The target is a phage head closure protein from Clostridium: MTNRFKIKSSDLKQIISIERLSSNRNDDGILVERYNEILNVRARVVNIDGNESNNNQVIQNKVKIEFYIRFNPLVEIKDSDRINFKNNYFNITYIDNLDNRNRWLKIKGVKIE

The starting binder is an antibody Fv: VH: EVKLVESEGGLVQPGSSMKFSCTASGFDFDEYWMAWVRQVPGKGLEWVANINEDGSITDYLDSLKSRFIISRDNAKNILYLQMSSLKSEDTATYYCAREEDIFLFDYWGQGTTLTVSS VL: DIVMTQSQKFMSTSVGDRVSVTCKASQNIRGSLAWYQQKPGQSPKALIYSASYRFSGVPDRFTGSGSGTDFTLTINNVQSEDLAYFCQQGREDTFTFGGGTKLEIK

The predicted pose of the binder on its target:
Amino acid sequence: MTNRFKIKSSDLKQIISIERLSSNRNDDGILVERYNEILNVRARVVNIDGNESNNNQVIQNKVKIEFYIRFNPLVEIKDSDRINFKNNYFNITYIDNLDNRNRWLKIKGVKIE
Amino acid sequence: EVKLVESEGGLVQPGSSMKFSCTASGFDFDEYWMAWVRQVPGKGLEWVANINEDGSITDYLDSLKSRFIISRDNAKNILYLQMSSLKSEDTATYYCAREEDIFLFDYWGQGTTLTVSS
Amino acid sequence: DIVMTQSQKFMSTSVGDRVSVTCKASQNIRGSLAWYQQKPGQSPKALIYSASYRFSGVPDRFTGSGSGTDFTLTINNVQSEDLAYFCQQGREDTFTFGGGTKLEIK
């Protein structure tokens, strides 16, 4: 028996922000790009070990985190969005609508240095 | 269609207790945080309490923690607010509300009025 | 606690006008802001989430903008039933509301 998708609301003990890149003109008419927060949600944050190896090179560890949030029908989260967790930023590498049930999302993020 | 219906309000004296209920329909009640928000006449809105899906987590406005208890019955789809040691400043319209993950209230009941006066 | 301030308690306007309702947060809440409408004798109804996104069924004459501490709800083509508007933050573990802005429609 497995517990792989047995997520409870009480497991969502952290708060994360989902940010989206947008372009706006400032008062001078210059196009400015910046990330804006589109969602601020409860999450379960699970650190996972990440190793990246290449041929004949030093193994590099990247900080990889799985974020579990409730599925939100208001906004579709995109791979081009990023996550802000405690002022650390993560690129989204994968979004999984667990069992396609529209209940929980698993989001894999890699820390931006 | 989401519906939230609060129980009938009342007029009570200071020091009294009262319990409001809110019957939910049109959604999976046990998958949402629920909240109570009150509106004092002539003033804005004030969050009172919320409760997670299974009732394992509750939070309260600090000034109300000692006197108010939020609870839920997921088998009956009912949210409760037990209020004790009522004061005149608790006079307000009380709303049952559904909390979205993004920390806002997307559906509200019609409200029920508590008047605390001698 | 994060204090939400709506400096204009009342605004006079006419049907068809464009009005802007402002809301200031006492500290940076990024985009964690909601707007609500309340008509007389009714409960609040959610209009805007995350500062600028409309809930389903909300007319596009309602436009939210801002981030950080300064937020605006713009209402185009004001109608006779547009009465009161509240902002609300949900950045931290508590929820706080602005004092509200009532439109006086002529």

The site covers a set of target strands that carry K13, I15, E19 and the run from E37 to R42, along with R70. Beside them lie the helical S9 and S10 and the loop residues N72, L74, V75 and R103. Binder residues are marked VH or VL and numbered sequentially along each chain, and unmarked residues are the target's. All structures and outcomes here are computed by a structural model, so they are plausible but untested.

The first mutant, VH F103R with VL R30G, scores far below the starting design, which remains the parent sequence, the best so far. VH F103 in CDR-H3 rests against I15 and N40 to R42, while VL R30 in CDR-L1 forms a salt bridge with E19 that glycine cannot make. The mutant cannot be placed reliably on the target, so its contacts cannot show which substitution is responsible.

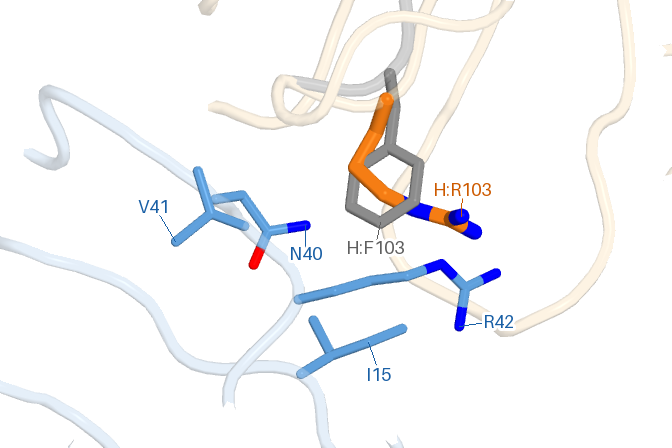
VH F103R beside I15, N40, V41 and R42, with the old side chain gray, the new one orange and target residues blue. In every panel, a dashed line is a polar contact in that particular model; only those that persist from model to model count as bonds in the text.

Together, VH E53Q, VH I102Y, VL G31T and VL T94P are predicted to bind far better. In CDR-H2, VH Q53 gives up the glutamate's salt bridge to R70, lies against S9 and S10, and hydrogen-bonds to the S9 backbone, while VH E31 picks up R70. VL T31 keeps its backbone bond to E37 and adds side-chain bonding and packing. VH residue 102 only grazes the target before and after, and VL residue 94 makes no lasting contact. None can be credited alone, and all four enter the parent sequence.

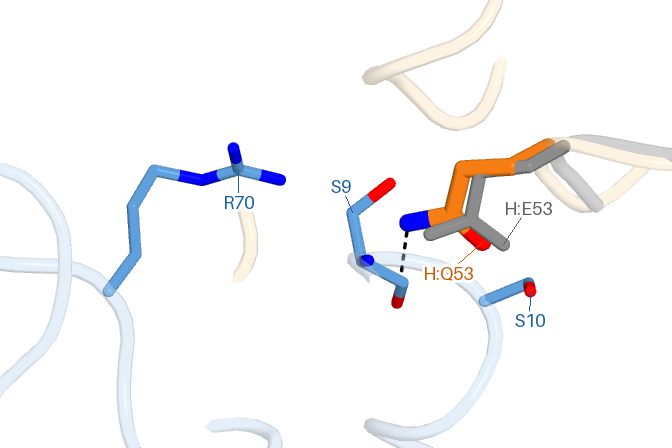
VH E53Q near S9, S10 and R70, with the old binder laid onto the new pose.

VH F103P with VL T31S ranks far worse. Proline only brushes I15, N40 and R42, which the phenyl ring covered, whereas VL S31 still bonds to E37. The proline is the likelier cause, through lost packing or a constrained CDR-H3 backbone.

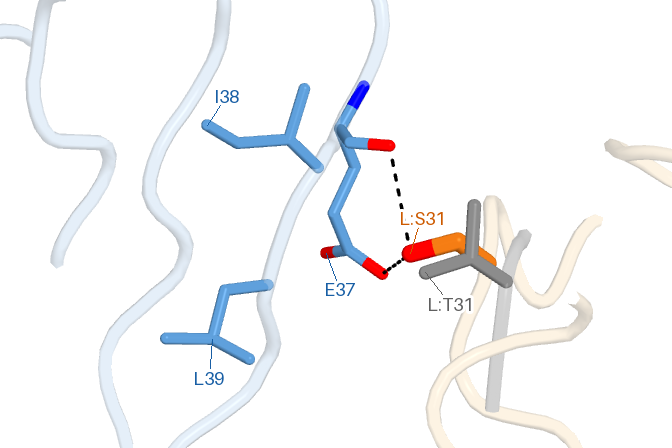
VL T31S beside E37, I38 and L39.

With VH S56D and VL Y53L, the modelled interface improves, and both are carried forward. The serine in CDR-H2 hardly reaches K13, but the aspartate forms a salt bridge with it, and nearby VH D54 gains a hydrogen bond to S10. In CDR-L2, leucine loses the tyrosine's bond to the I38 backbone and most of its contact with V75, so the new charge pair seems the better explanation.

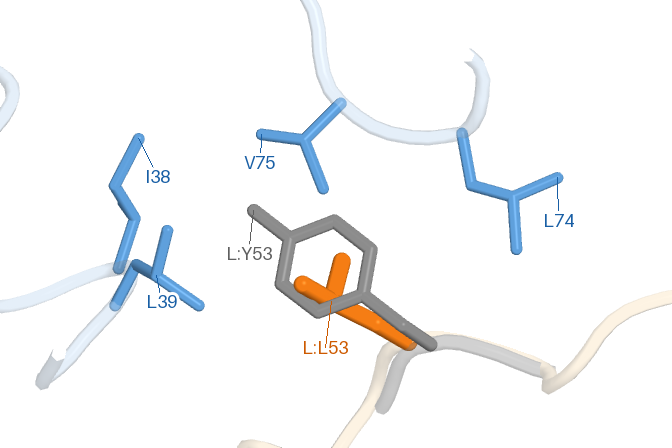
VL Y53L among I38, L39, L74 and V75.

The pair VH D101G and VL Y49G is predicted to be very harmful. VH G101 keeps the backbone hydrogen bond with R42 but loses the aspartate's packing there and its salt bridge to R70. Removing the framework tyrosine also gives up contact with L39 and a hydrogen bond to N72. Either loss could matter.

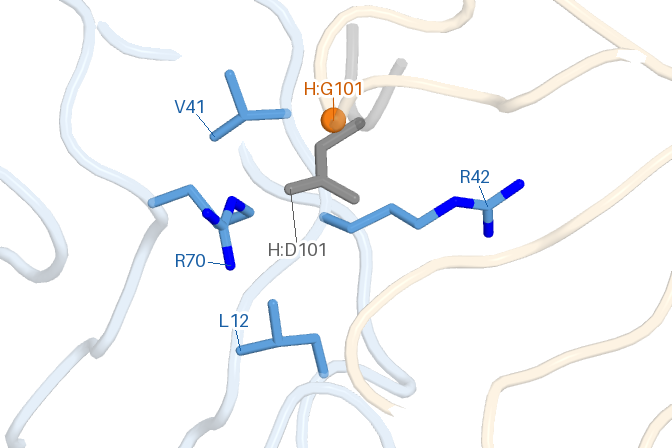
VH D101G with L12, V41, R42 and R70.

A mutant carrying VH D30E, VH Y32R, VL R54K and VL R91S scores below the parent sequence. VH R32 lies against R70 as the tyrosine did, but brings like charges together, and VL S91 in CDR-L3 drops the salt bridge to E37. These electrostatic costs probably matter more than the other substitutions, which stay at the fringe near S9 and L74.

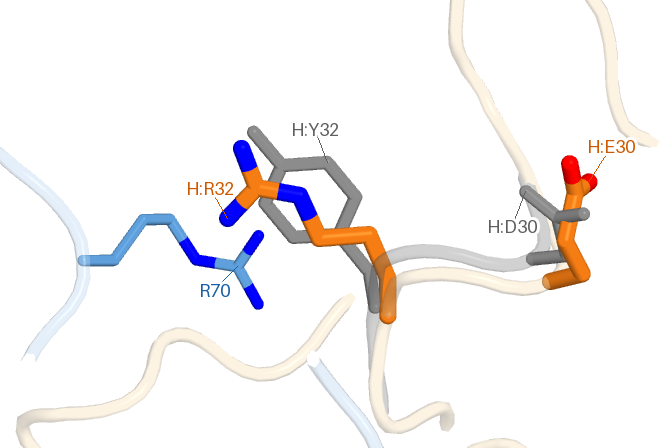
VH Y32R and VH D30E, shown with R70.

VH F103R, now with VL D93L, ranks about level, and the parent sequence is unchanged. The arginine still lies along I15 and R42 and hydrogen-bonds to N40, while VL residue 93 stays clear of the target. A long polar side chain can apparently replace the ring, which casts suspicion on VL R30G in the first mutant.

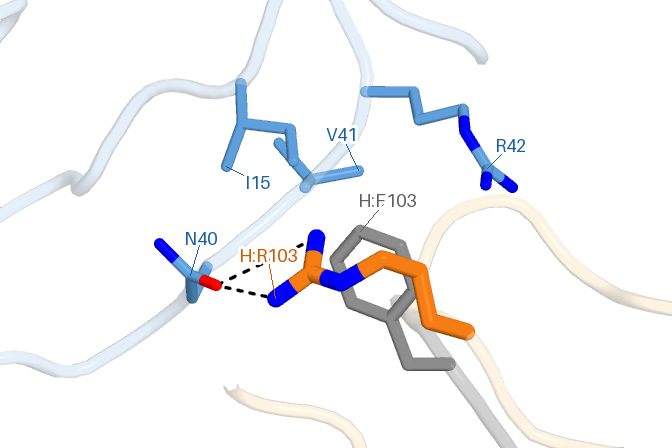
VH F103R against I15, N40, V41 and R42.

The modelled interface deteriorates sharply with VH N50T, VH D101Q, VL I29V and VL F55L. VH Q101 touches V41 and R70 and bonds to the R70 backbone, but a neutral amide cannot keep the salt bridge. The other substitutions remove faint contacts with R42, E37 and L74. The missing charge is a plausible cause, though it is not isolated.

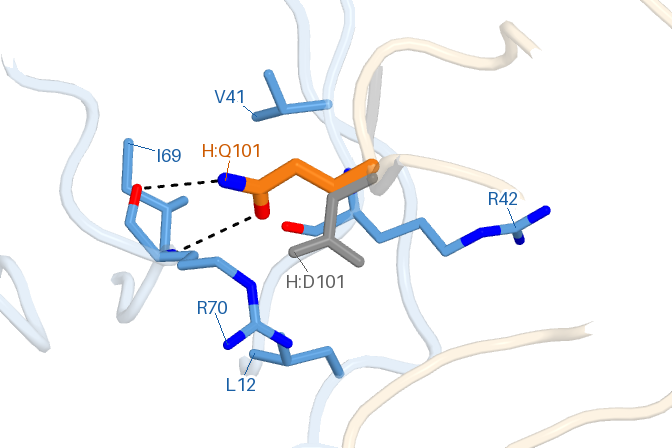
VH D101Q among L12, V41, R42, I69 and R70.

VH W33R with VL L53Y is predicted to bind far worse. The CDR-H1 tryptophan lies against R42, a favorable pairing of ring and cation, and arginine there probably repels it. Salt bridges from VH E31 to R70 and VH D56 to K13 also disappear. VL Y53 makes fuller contact with L39 and V75 than the leucine does.

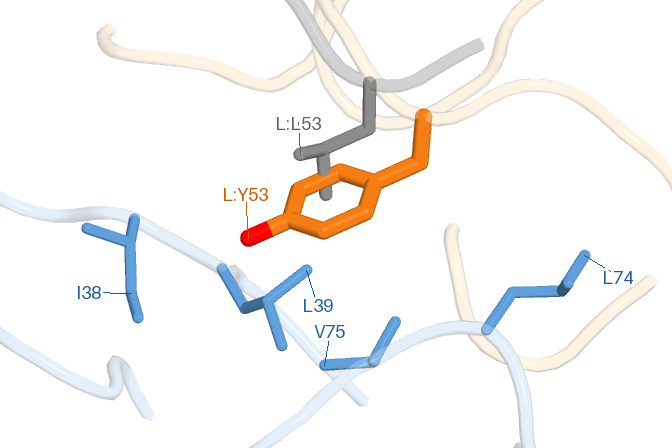
VL L53Y beside I38, L39, L74 and V75.

Combining VH D30G with VH Q53L scores far below the parent sequence. Leucine cannot make the glutamine's hydrogen bond to S9 and sits against I7 and L12 instead, while glycine loses only a glancing contact with S9. Bonds from VH E31 to S9 and VH D54 to S10 go too, suggesting that this helix prefers polar partners.

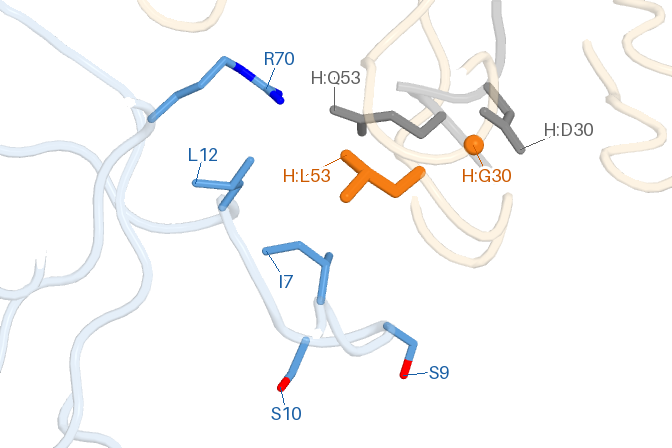
VH Q53L and VH D30G with I7, S9, S10, L12 and R70.

VH F103R together with VH L104S is predicted to be helpful, and both join the parent sequence. The arginine keeps the ring's contact with I15 and R42 and hydrogen-bonds to N40, despite the like charge of R42 nearby. VH residue 104 has no lasting target contact in either form. Since the same arginine with VL D93L brought no gain, the serine may help indirectly, perhaps through loop shape, but the contacts do not show how.

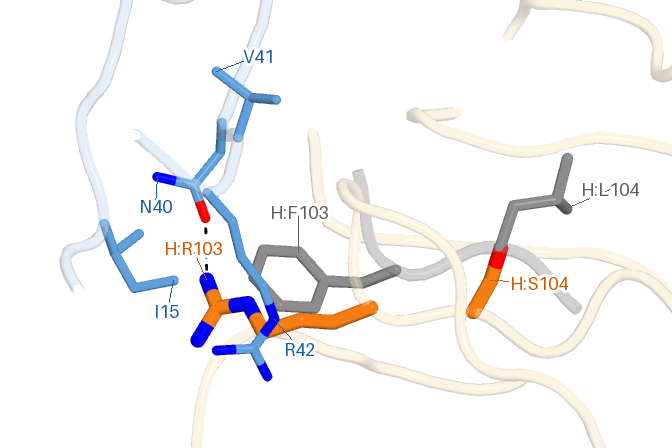
VH F103R and VH L104S, shown with I15, N40, V41 and R42.

VL L53Y with VL F95Y is predicted to be harmless but no better, and is not kept. VL Y53 covers L39 and V75 where leucine covered L74 and V75, and VL Y49 loses its contact with L74. The added hydroxyl of VL Y95 reaches R42, so gains and losses may cancel. This tolerance of VL Y53 points toward VH W33R as the problem in their earlier pairing.

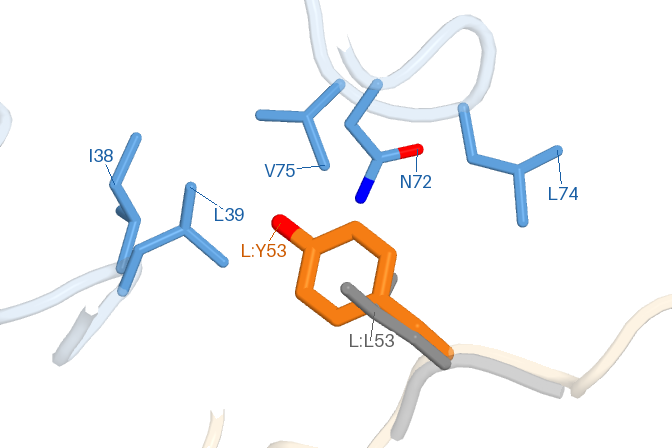
VL L53Y near I38, L39, N72, L74 and V75.

VH D56E and VL R54K leave the ranking about the same, so the parent sequence stands. Glutamate preserves the salt bridge to K13, and lysine skims L74 as arginine did, although VH E31 loses its pairing with the target's R103. K13 seems to accept an acid of either length.

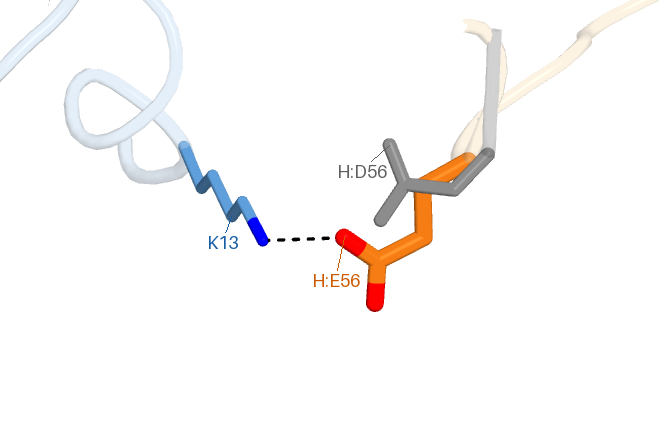
VH D56E beside K13.

The mutant with VL T31E and VL R91H ranks far worse. In the parent sequence both positions hold E37, the threonine by hydrogen bonding and the arginine by a salt bridge. No dependable binding pose emerges for the mutant, but placing an acid next to E37 while removing its positive partner is a likely reason.

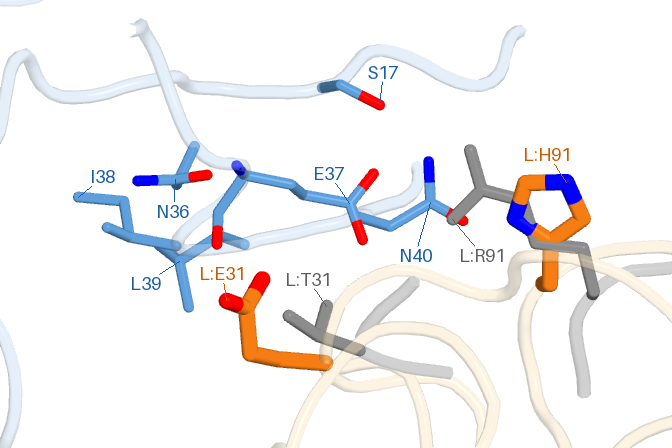
VL T31E and VL R91H near S17 and N36 to N40, with the mutant laid onto the parent sequence's pose.

VH D56N, VH D101T, VL Y49F and VL R91K together are predicted to bind far worse. The salt bridges to K13, R70 and E37 vanish from these positions, the last even though lysine keeps the charge. VL F49 touches L74 and V75 but lacks the hydroxyl for N72, and VL R30 lets go of E19. The damage cannot be assigned to one substitution.

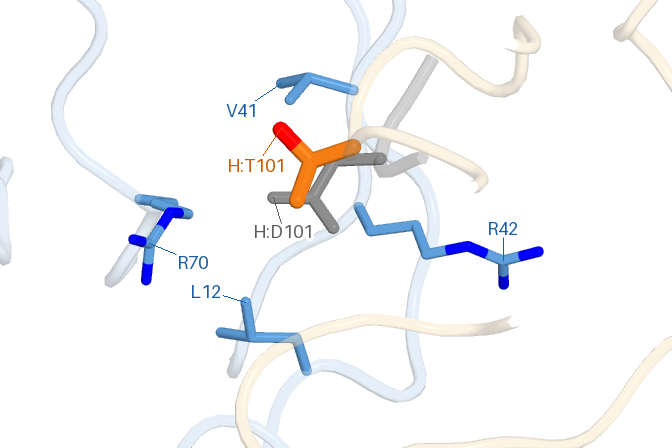
VH D101T with L12, V41, R42 and R70.

With VH E31D and VH D101Y, the modelled interface deteriorates. VH D31 still engages S9, R70 and the target's R103. VH Y101 spreads over V41, I69, R70 and N72 but forfeits the salt bridge, and neighboring VH Y102 loses L39, V41 and N72. The ring may displace its neighbor, and a new bridge from VH E100 to R70 apparently does not compensate.

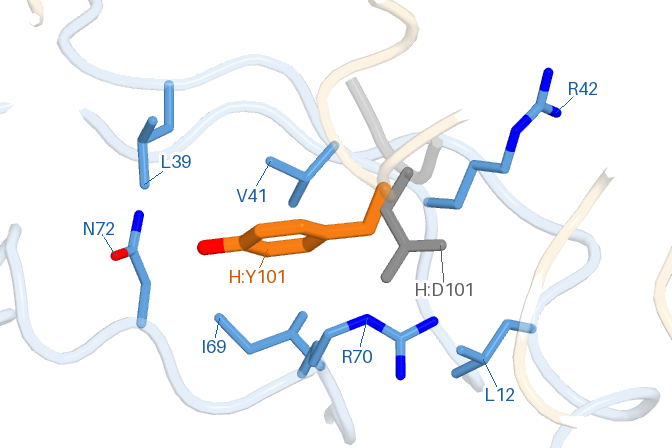
VH D101Y among L39, V41, R42, I69, R70 and N72.

The best design overall carries VH E53Q, S56D, I102Y, F103R and L104S with VL G31T, Y53L and T94P. It ranks far better than the start, and its interface is confidently predicted.

Its sequence is: VH: EVKLVESEGGLVQPGSSMKFSCTASGFDFDEYWMAWVRQVPGKGLEWVANINQDGDITDYLDSLKSRFIISRDNAKNILYLQMSSLKSEDTATYYCAREEDYRSFDYWGQGTTLTVSS VL: DIVMTQSQKFMSTSVGDRVSVTCKASQNIRTSLAWYQQKPGQSPKALIYSASLRFSGVPDRFTGSGSGTDFTLTINNVQSEDLAYFCQQGREDPFTFGGGTKLEIK

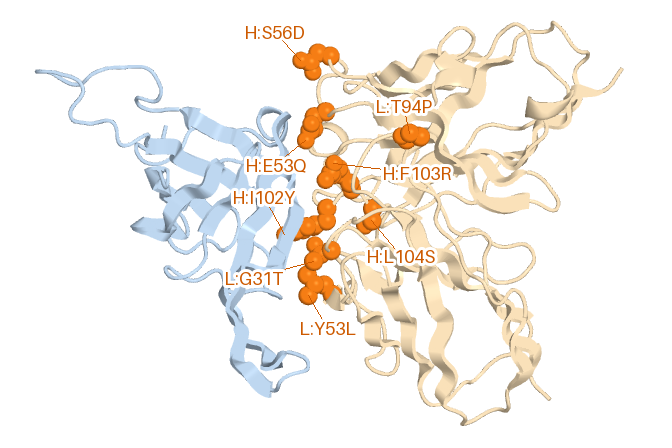
The final complex, with the target pale blue, the binder pale orange and side chains that differ from the start as orange spheres.

The predictions favor a binder that answers this target's exposed charges. That means acids at VH 31 for the target's R103, VH 56 for K13 and VH 99 for R42, aspartate at VH 101 for R70, and arginines at VL 30 and VL 91 for E19 and E37. Hydrogen bonding comes from VH Q53 and VH D54 at S9 and S10, VL T31 at E37, and VH Y102 and VL Y49 at N72. Against R42, the predictions favor tryptophan at VH 33 and a large side chain at VH 103, either phenylalanine or arginine, with the latter doing best alongside VH S104.

Because the substitutions come in groups, the things to avoid are inferred: removing the charge at VH 101, replacing VL R30 or VL R91, arginine at VH 32 or VH 33, an acid facing E37, leucine at VH 53, and proline at VH 103.